Researcher: The target is a DUF1573 domain-containing protein from Eubacteriales, possibly just one domain of it. Its sequence is: MKKLASCGFTADDFQLLVSDMLFRNKSVMDALTKYQQTNASVCNSIAKAATTCGCIKINTSKQDYSKGNTLYEMANLSKTHIEGKLCDKCAEHLEKEMGSNLFYLTSLCSIFDINLYDIILKESKRIETLGYYTLR

The starting binder is a nanobody: DVQLQESGGGLVQAGGSLRLSCAASGSILSFLQVGWWRQAPGKEREFVARILAGKHIKLADSVKGRFTISIDSAENTLALQMNRLKPEDTAVYYCFALDLEEYWGQGTQVTVSS

Computed backbone of the complex, before any changes:
């Protein structure tokens, strides 16, 4: 996974930038409908990478965990159902739509006075907790 | 490629002032973030101050009330005004700019004597 430079830039900084733009998205209904619309655009970008560009294939089958005895073995048996990799054009388009969706999710955070970083931190803690319980 | 050049470092007595300046080869206002970090001998580089999107200022707790960061758009420079300097402010000060990549200046030495 490739990571851009991140020195000193935080989720709080991103939320500040989104909040600066809220005067253009005053209504919660605008943020809400755009959040839904941009979610669909992310899905469509993935579908078109397979159906229009062809840089990936999506081949589905029933997941089969019957041969795994450990968490590691069961994770290795699970398939993504994706063959190939996104080309640069499809990857850039997907990133753009994901960024737009994140913008509107963060707009809702700001409208309801919820901190984006806190959401990420709390969910990270839940993920670690679920890891201990879901595989028992 | 982006080039950043610091100036204004030097030797100053405790309680004194210095003004650092950073010139960029492109527009300072085109960067997502511009700022200053510093590194004392044998220590890790530490955050001093930054301006996000040309308006959101953040300062390290250790310099609040003493340092001021600003952009001179007419001169296309980033400035750090350092007042009431202390010996612990002694470091190499680096101009920093963030876009999709990080850009750093060569650094300018600030030495504060007692």
């Amino acid at each position: 996974m490739k990571k851009l430079a991140s020195c000193g830039f935080t989720a709080d900084d991103f939320q500040l930038l989104v909040s600066d733009m809220l005067f253009r998205n005053k209504s919660v209904m605008d943020a809400l409908t755009k959040y839904q619309q941009t979610n669909a655009s992310v899905c469509n970008s993935i579908a078109k990478a397979a159906t229009t560009c062809g840089c990936i294939k999506i081949n589905t089958s029933k997941q089969d965990y019957s041969k795994g005895n450990t968490l590691y073995e069961m994770a290795n048996l699970s398939k993504t159902h994706i063959e190939g990799k996104l080309c640069d054009k499809c990857a850039e388009h997907l990133e753009k739509e994901m960024g737009s969706n994140l913008f509107y999710l963060t707009s809702l955070c700001s409208i309801f006075d919820i901190n984006l970083y806190d959401i990420i931190l709390k969910e990270s803690k839940r993920i670690e907790t679920l890891g201990y319980y879901t595989l028992r | 490629d982006v080039q950043l050049q610091e100036s204004g470092g030097g030797l100053v007595q405790a309680g004194g002032s210095l003004r650092l300046s950073c010139a960029a080869s492109g527009s300072i206002l085109s960067f997502l973030q511009v700022g200053w970090w510093r590194q004392a001998p044998g220590k890790e580089r530490e955050f001093v101050a930054r301006i996000l999107a040309g308006k959101h200022i953040k300062l390290a707790d250790s310099v609040k009330g003493r340092f001021t960061i600003s952009i001179d758009s007419a001169e296309n420079t980033l400035a750090l005004q350092m007042n009431r300097l202390k010996p612990e402010d002694t470091a190499v000060y680096y101009c920093f700019a963030l876009d999709l990549e990080e850009y750093w200046g060569q650094g300018t030495q600030v030495t504060v004597s007692s």

Where is the site?

Modeller: It spans the target's loop from Leu4 to Thr10 and a helical face bearing Asp13, Leu16, Leu17 and Asp20. Numbering is sequential along each chain, with no antibody scheme. All structures and binding outcomes here are computed, and none is measured.

Researcher: Take L52E+L100Y. The binder's Leu52, in CDR2, rests on the target's Phe9, Asp13 and Leu17, and Leu100, in CDR3, on target Leu4. Is this design predicted to bind worse than the start?

Modeller: Yes, far worse, with no reliable placement on the target. Glutamate probably suits neither the hydrophobic patch nor nearby Asp13, though the tyrosine may contribute.

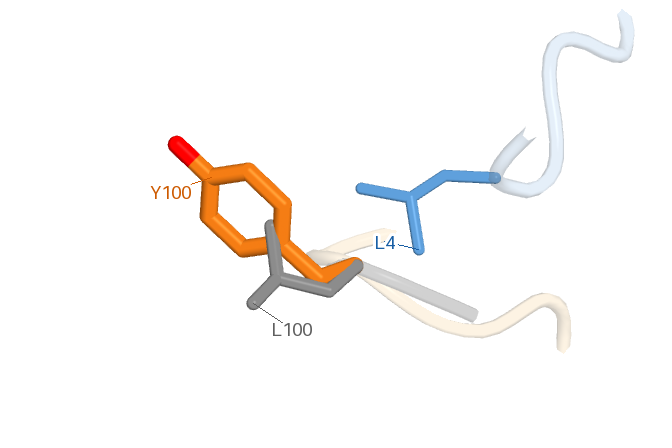
L100Y near target Leu4, laid onto the earlier design's pose, with the old side chain gray, the new one orange and target residues blue. Here and below, any dashes link polar atoms that lie close in one sampled model; a bond that most other predictions lack is treated as absent in the text.

Researcher: In R50T+L52P, Leu52 changes along with CDR2's Arg50, which forms a salt bridge with target Asp13. How should it rank against the running best?

Modeller: Far below in predicted binding, and its position is uncertain. Threonine cannot make that salt bridge, and proline may distort CDR2.

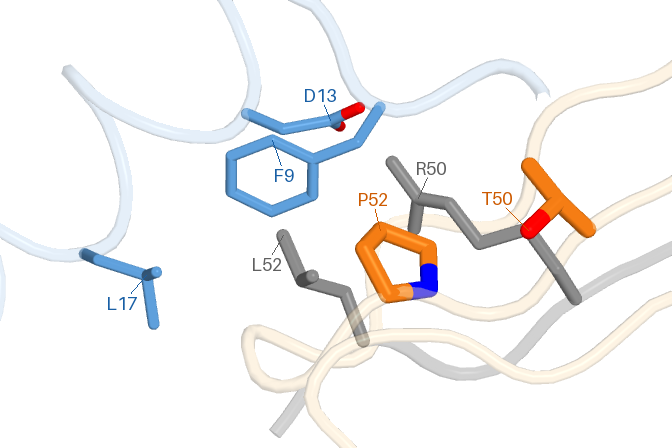
R50T and L52P with target Phe9, Asp13 and Leu17.

Researcher: What's the verdict on Q33I+E102M? CDR1's Gln33 grazes target Cys7, Gly8, Phe9 and Asp13. CDR3's Glu102 touches Ala5 and Cys7 and hydrogen-bonds to the Cys7 backbone.

Modeller: Neutral: predicted binding is about unchanged, so the start stays. Ile33 meets Phe9, while Met102 touches Cys7 without the hydrogen bond. Binder Leu52 loses Phe9, and binder Phe96 and Trp104 lose Cys7. Gains and losses may cancel.

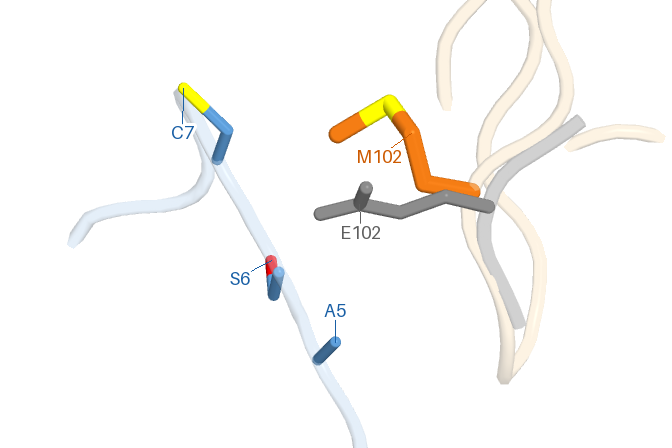
E102M with target Ala5, Ser6 and Cys7.

Researcher: With L32V+F96G, CDR1's Leu32 contacts target Phe9 beforehand, and CDR3's Phe96 contacts Cys7. Is predicted binding worse?

Modeller: No, it is about equivalent, and neither change is kept. Val32 still reaches Phe9. Gly96 makes no lasting contact, but binder Leu98 picks up Ser6 and Cys7, perhaps compensating.

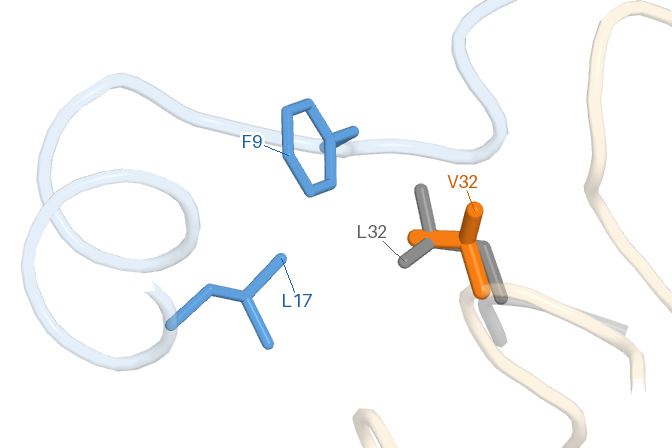
L32V with target Phe9 and Leu17.

Researcher: R50F+L100M replaces the arginine paired with Asp13 and the leucine against Leu4. Where does it rank?

Modeller: Below the running best in the prediction. Phe50 lies against Gly8, and Met100 only brushes Leu4 and Ala5. The missing salt bridge is a plausible cause, though not an isolated one.

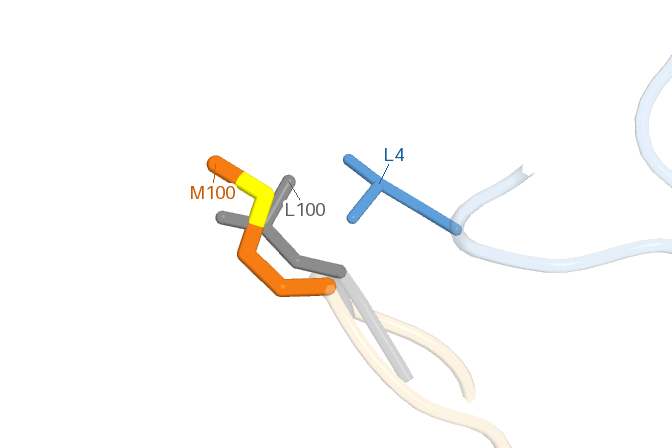
L100M with target Leu4.

Researcher: And the verdict on L32G+L100R, replacing the leucines that meet Phe9 and Leu4?

Modeller: Very unfavourable, with much weaker predicted binding and no dependable pose. Glycine offers Phe9 no side chain, and arginine brings charge to a hydrophobic neighbour. Either could be responsible.

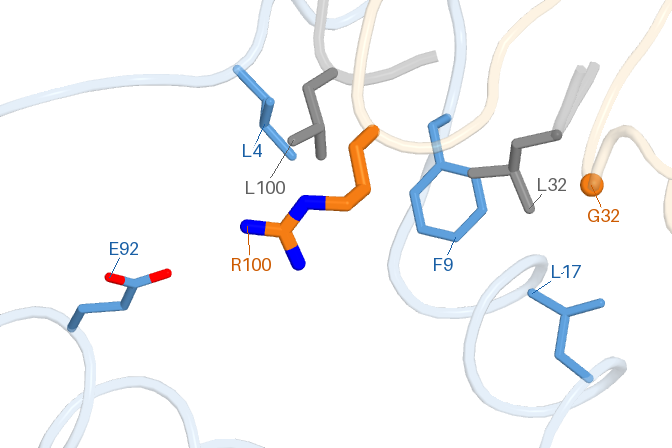
L32G and L100R with target Leu4, Phe9, Leu17 and Glu92.

Researcher: L52T+F96L alters the leucine on Phe9, Asp13 and Leu17, and the ring on Cys7. Is it expected to bind worse?

Modeller: Yes, much worse, and no convincing complex emerges. Since an earlier design tolerates losing Phe96, I suspect the shorter, more polar Thr52.

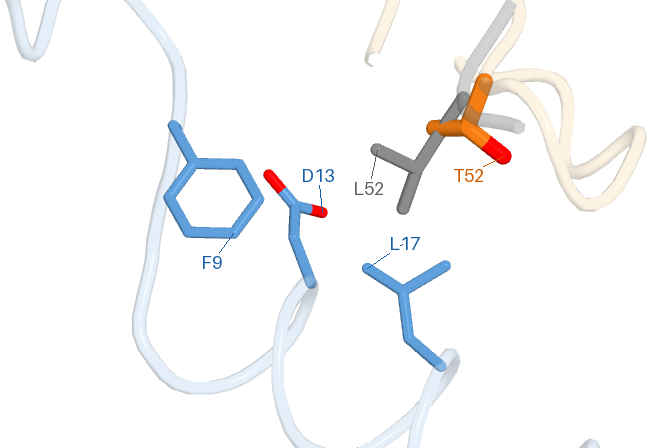
L52T laid onto the earlier design's pose, with target Phe9, Asp13 and Leu17.

Researcher: How does Q33M+F96Y rank? Gln33 only skims the Cys7 to Phe9 stretch and Asp13, while Phe96 sits against Cys7.

Modeller: Above the start in predicted binding, so it becomes the running best. Met33 settles against Gly8 and Phe9, Tyr96 keeps Cys7, and the binder's framework Trp37 gains Gly8. A flexible, nonpolar methionine probably fits this loop more snugly, but the two changes share the credit.

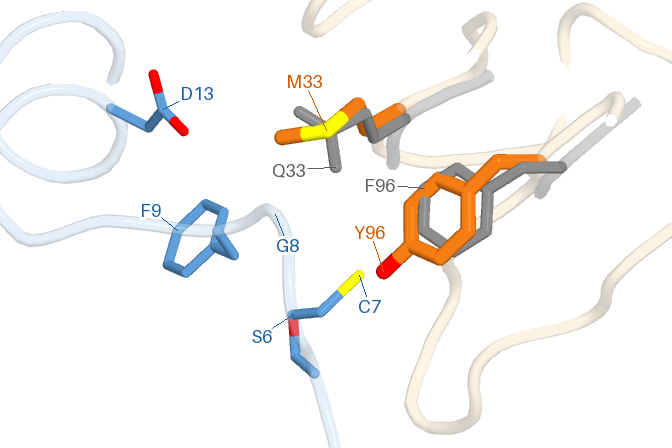
Q33M and F96Y with target Ser6, Cys7, Gly8, Phe9 and Asp13.

Researcher: From there, what's the verdict on A53E+Y96P? CDR2's Ala53 just reaches target Leu17, and Tyr96 leans on Cys7.

Modeller: Unfavourable, with far weaker binding predicted. Glu53 contacts Leu17, and Pro96 hardly meets Cys7. Binder Met33 and Leu98 gain Cys7, but Met33 loses Gly8. Proline may disturb the base of CDR3, and glutamate adds negative charge near an acidic helix.

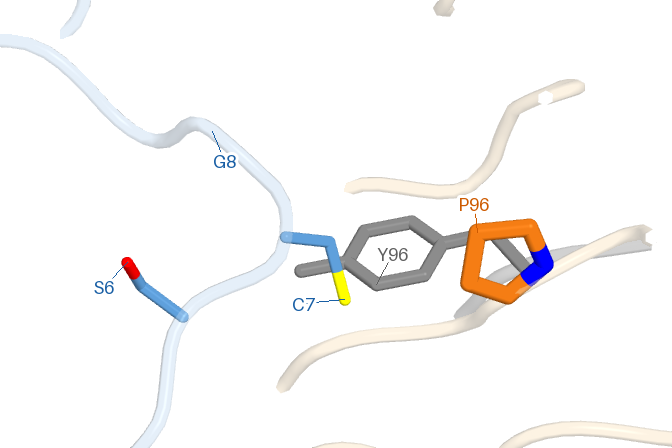
Y96P with target Ser6, Cys7 and Gly8.

Researcher: In R50K+E102Q, Arg50 starts out paired with Asp13, while Glu102 touches Ala5 and bonds to the Cys7 backbone. Is predicted binding worse?

Modeller: No, it is better, and both changes carry forward. Lys50 keeps the salt bridge and adds a hydrogen bond to the Gly8 backbone. Gln102 retains the glutamate's contacts and adds Ser6. Both seem to fit the loop more closely, although neither is tried alone.

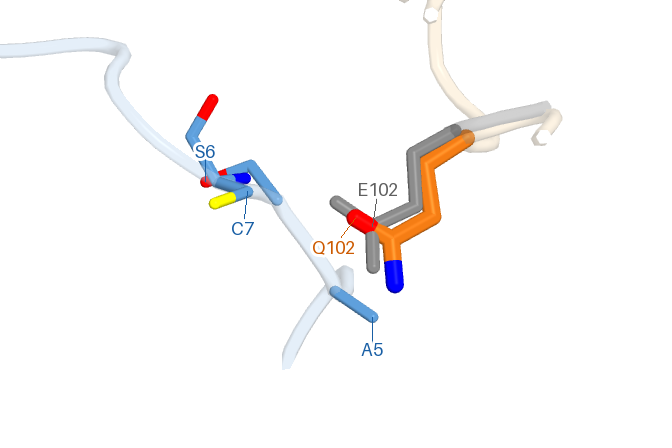
E102Q with target Ala5, Ser6 and Cys7.

Researcher: Next is K55A+Y96L. CDR2's Lys55 forms a salt bridge with target Asp20, and Tyr96 now both touches Cys7 and hydrogen-bonds to its backbone. How does it rank?

Modeller: Below the running best, as modelled. Ala55 has no persistent contact, and Leu96 only grazes Cys7. Binder Lys58 pairs with Asp13, and Leu98 and Gln102 shift from Ser6 to Cys7, which Trp37 loses. That apparently cannot replace the lost polar links.

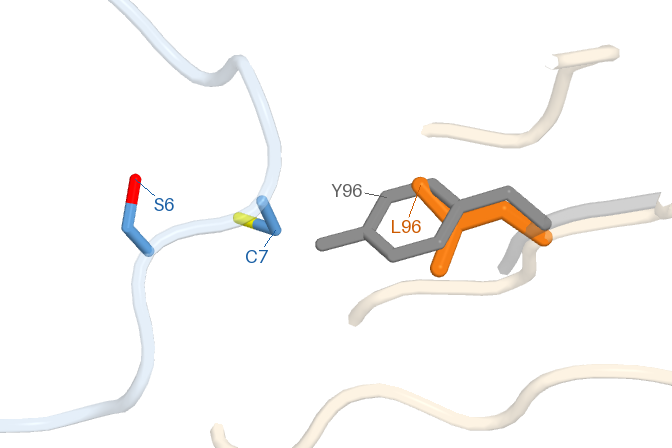
Y96L with target Ser6 and Cys7.

Researcher: What's the verdict on L52V+L98S? Leu52 now spans Phe9, Asp13, Leu16 and Leu17, and CDR3's Leu98 covers Ser6 and Phe9.

Modeller: Unfavourable: predicted binding weakens. Val52 retains only Asp13 and Leu17, and Ser98 hydrogen-bonds to Ser6. Binder Lys58 gains Asp13 and Leu100 gains Leu4, but both changed positions let go of Phe9, which likely matters more.

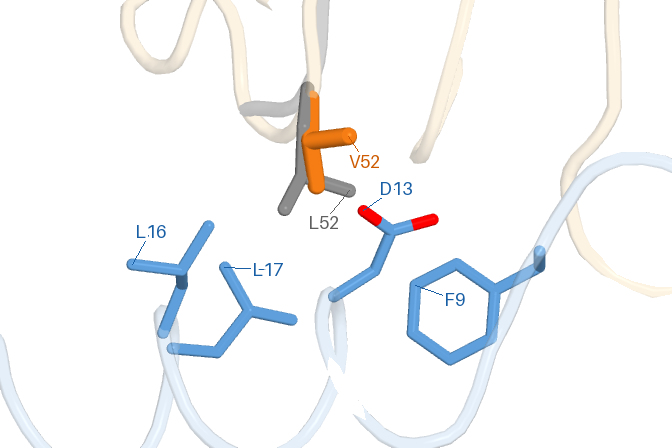
L52V with target Phe9, Asp13, Leu16 and Leu17.

Researcher: A53W+K55A changes the alanine at the edge of Leu17 and the lysine paired with Asp20. Is it predicted to be worse?

Modeller: Yes, it is worse. Trp53 spreads over target Leu17, Asp20 and Met21, while Ala55 holds nothing steadily. The added surface seems not to repay the lost salt bridge, unless the tryptophan is itself a burden.

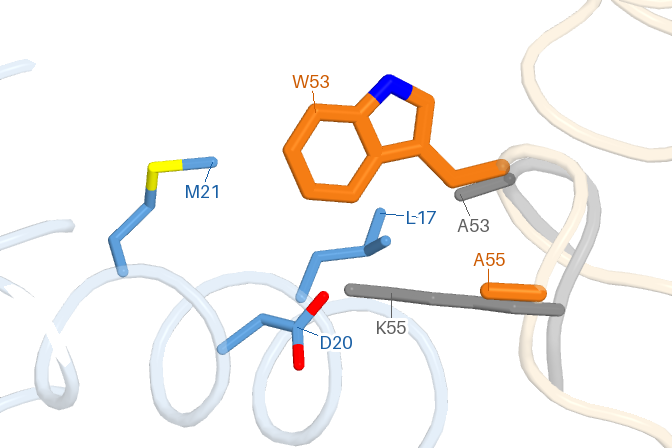
A53W and K55A with target Leu17, Asp20 and Met21.

Researcher: Where does Y96V+Q102M rank? Both old residues hydrogen-bond to the Cys7 backbone. Tyr96 also rests on Cys7, and Gln102 on Ala5 and Ser6.

Modeller: Below the running best in predicted binding. Val96 falls out of contact, Met102 touches Cys7, and binder Met33 and Leu98 lose Phe9 and Ser6 respectively. Met102 is tolerated in an earlier design that keeps a ring at 96, so losing that ring and the backbone bonds together may be the cost.

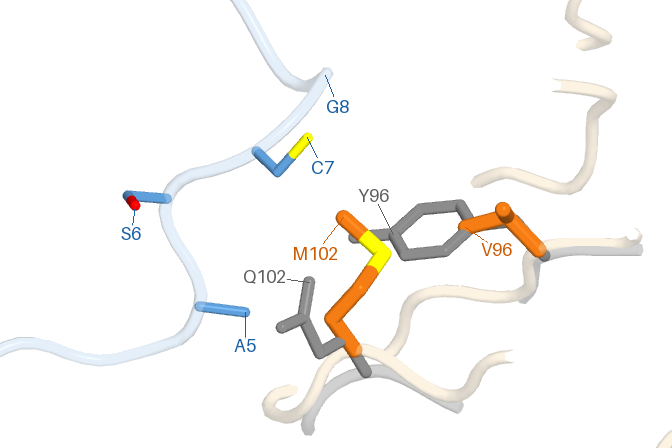
Y96V and Q102M with target Ala5, Ser6, Cys7 and Gly8.

Researcher: And the verdict on L32I+L52H? Both leucines touch Phe9, and Leu52 also lies along the helix.

Modeller: Strongly unfavourable in the prediction. Ile32 keeps Phe9. His52 touches Phe9 and Asp13 and bonds to the Asp13 backbone, but abandons Leu16 and Leu17. Binder Met33 loses Phe9, while Lys55 and Leu100 press closer to Asp20 and Leu4. A polar ring is probably poor cover for the helix's leucines.

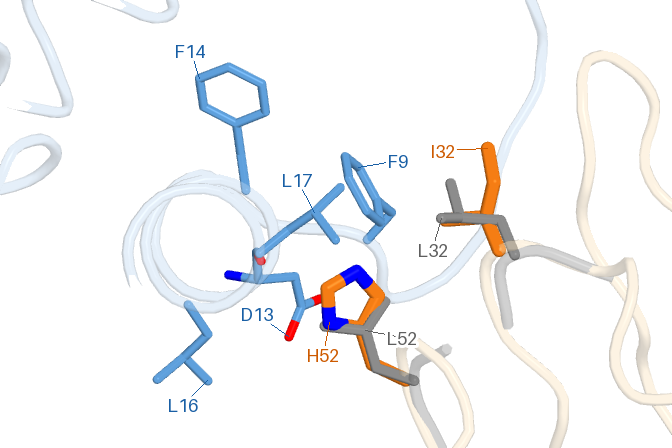
L32I and L52H with target Phe9, Asp13, Phe14, Leu16 and Leu17.

Researcher: L52I+L100F changes the leucine bridging Phe9 and the helix, plus Leu100, now only skimming Leu4. Is predicted binding worse?

Modeller: Yes. Ile52 keeps Asp13 and Leu17 but misses Phe9 and Leu16, as valine does, and binder Lys58 again pairs with Asp13. Phe100 still only skims Leu4. This suggests that leucine's shape matters at 52, beyond its hydrophobicity.

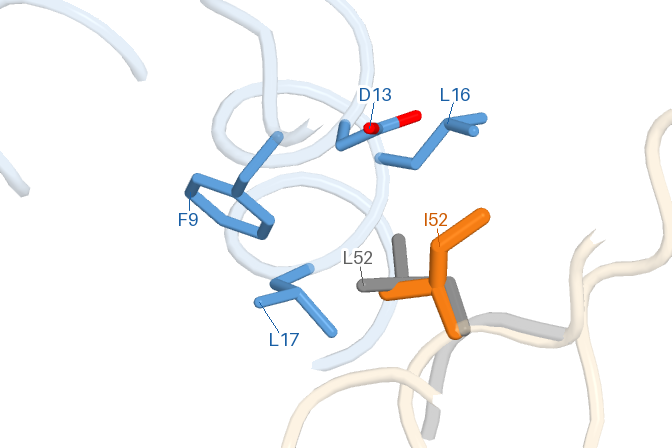
L52I with target Phe9, Asp13, Leu16 and Leu17.

Researcher: How should L100V+Q102N be ranked? Leu100 grazes Leu4, and Gln102 touches Ala5 and Ser6 while bonding to the Cys7 backbone.

Modeller: Below the running best for expected binding. Val100 sits against Leu4. Asn102 touches Ala5 and bonds to its backbone, leaving Ser6 and Cys7. Asparagine is probably too short to reach them.

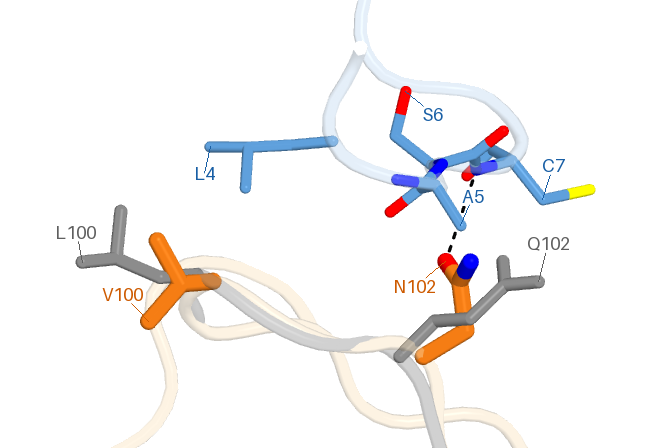
L100V and Q102N with target Leu4, Ala5, Ser6 and Cys7.

Researcher: Which design is best overall?

Modeller: The one carrying Q33M+R50K+F96Y+E102Q. It is predicted to bind far better than the start, with moderate confidence in the interface. Its sequence is: DVQLQESGGGLVQAGGSLRLSCAASGSILSFLMVGWWRQAPGKEREFVAKILAGKHIKLADSVKGRFTISIDSAENTLALQMNRLKPEDTAVYYCYALDLEQYWGQGTQVTVSS

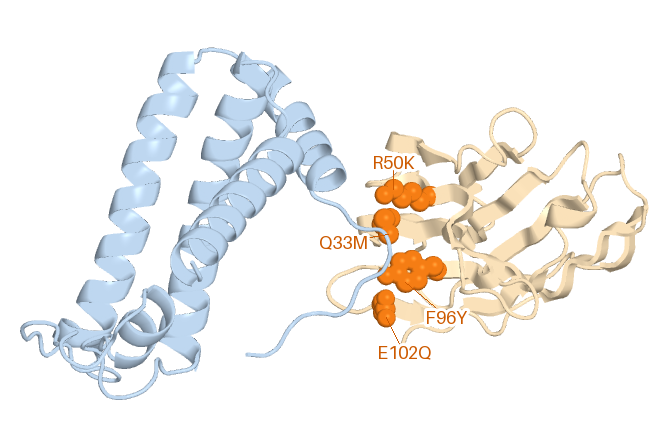
The whole final complex, with the target pale blue, the binder pale orange and side chains that differ from the start as orange spheres.

Researcher: So what does this target want from a binder?

Modeller: The predictions favour nonpolar cover for target Phe9 from binder Leu32, Met33, Leu52 and Leu98, with Leu52 also reaching Leu16 and Leu17. They favour lysines at binder positions 50 and 55 opposite Asp13 and Asp20, with binder His56 also bonding to Asp20. At the loop, they favour Tyr96 and Gln102 hydrogen-bonding to the Cys7 backbone, while framework Trp37 and Trp104 rest against that cysteine.

They argue against replacing Leu52, even with isoleucine, against removing either positive charge, and against proline or small side chains in place of Tyr96. Shortening Gln102 looks costly, and no design that changes Ala53 or Leu100 comes out ahead. Because every change arrives with a partner, these single-position preferences remain inferences.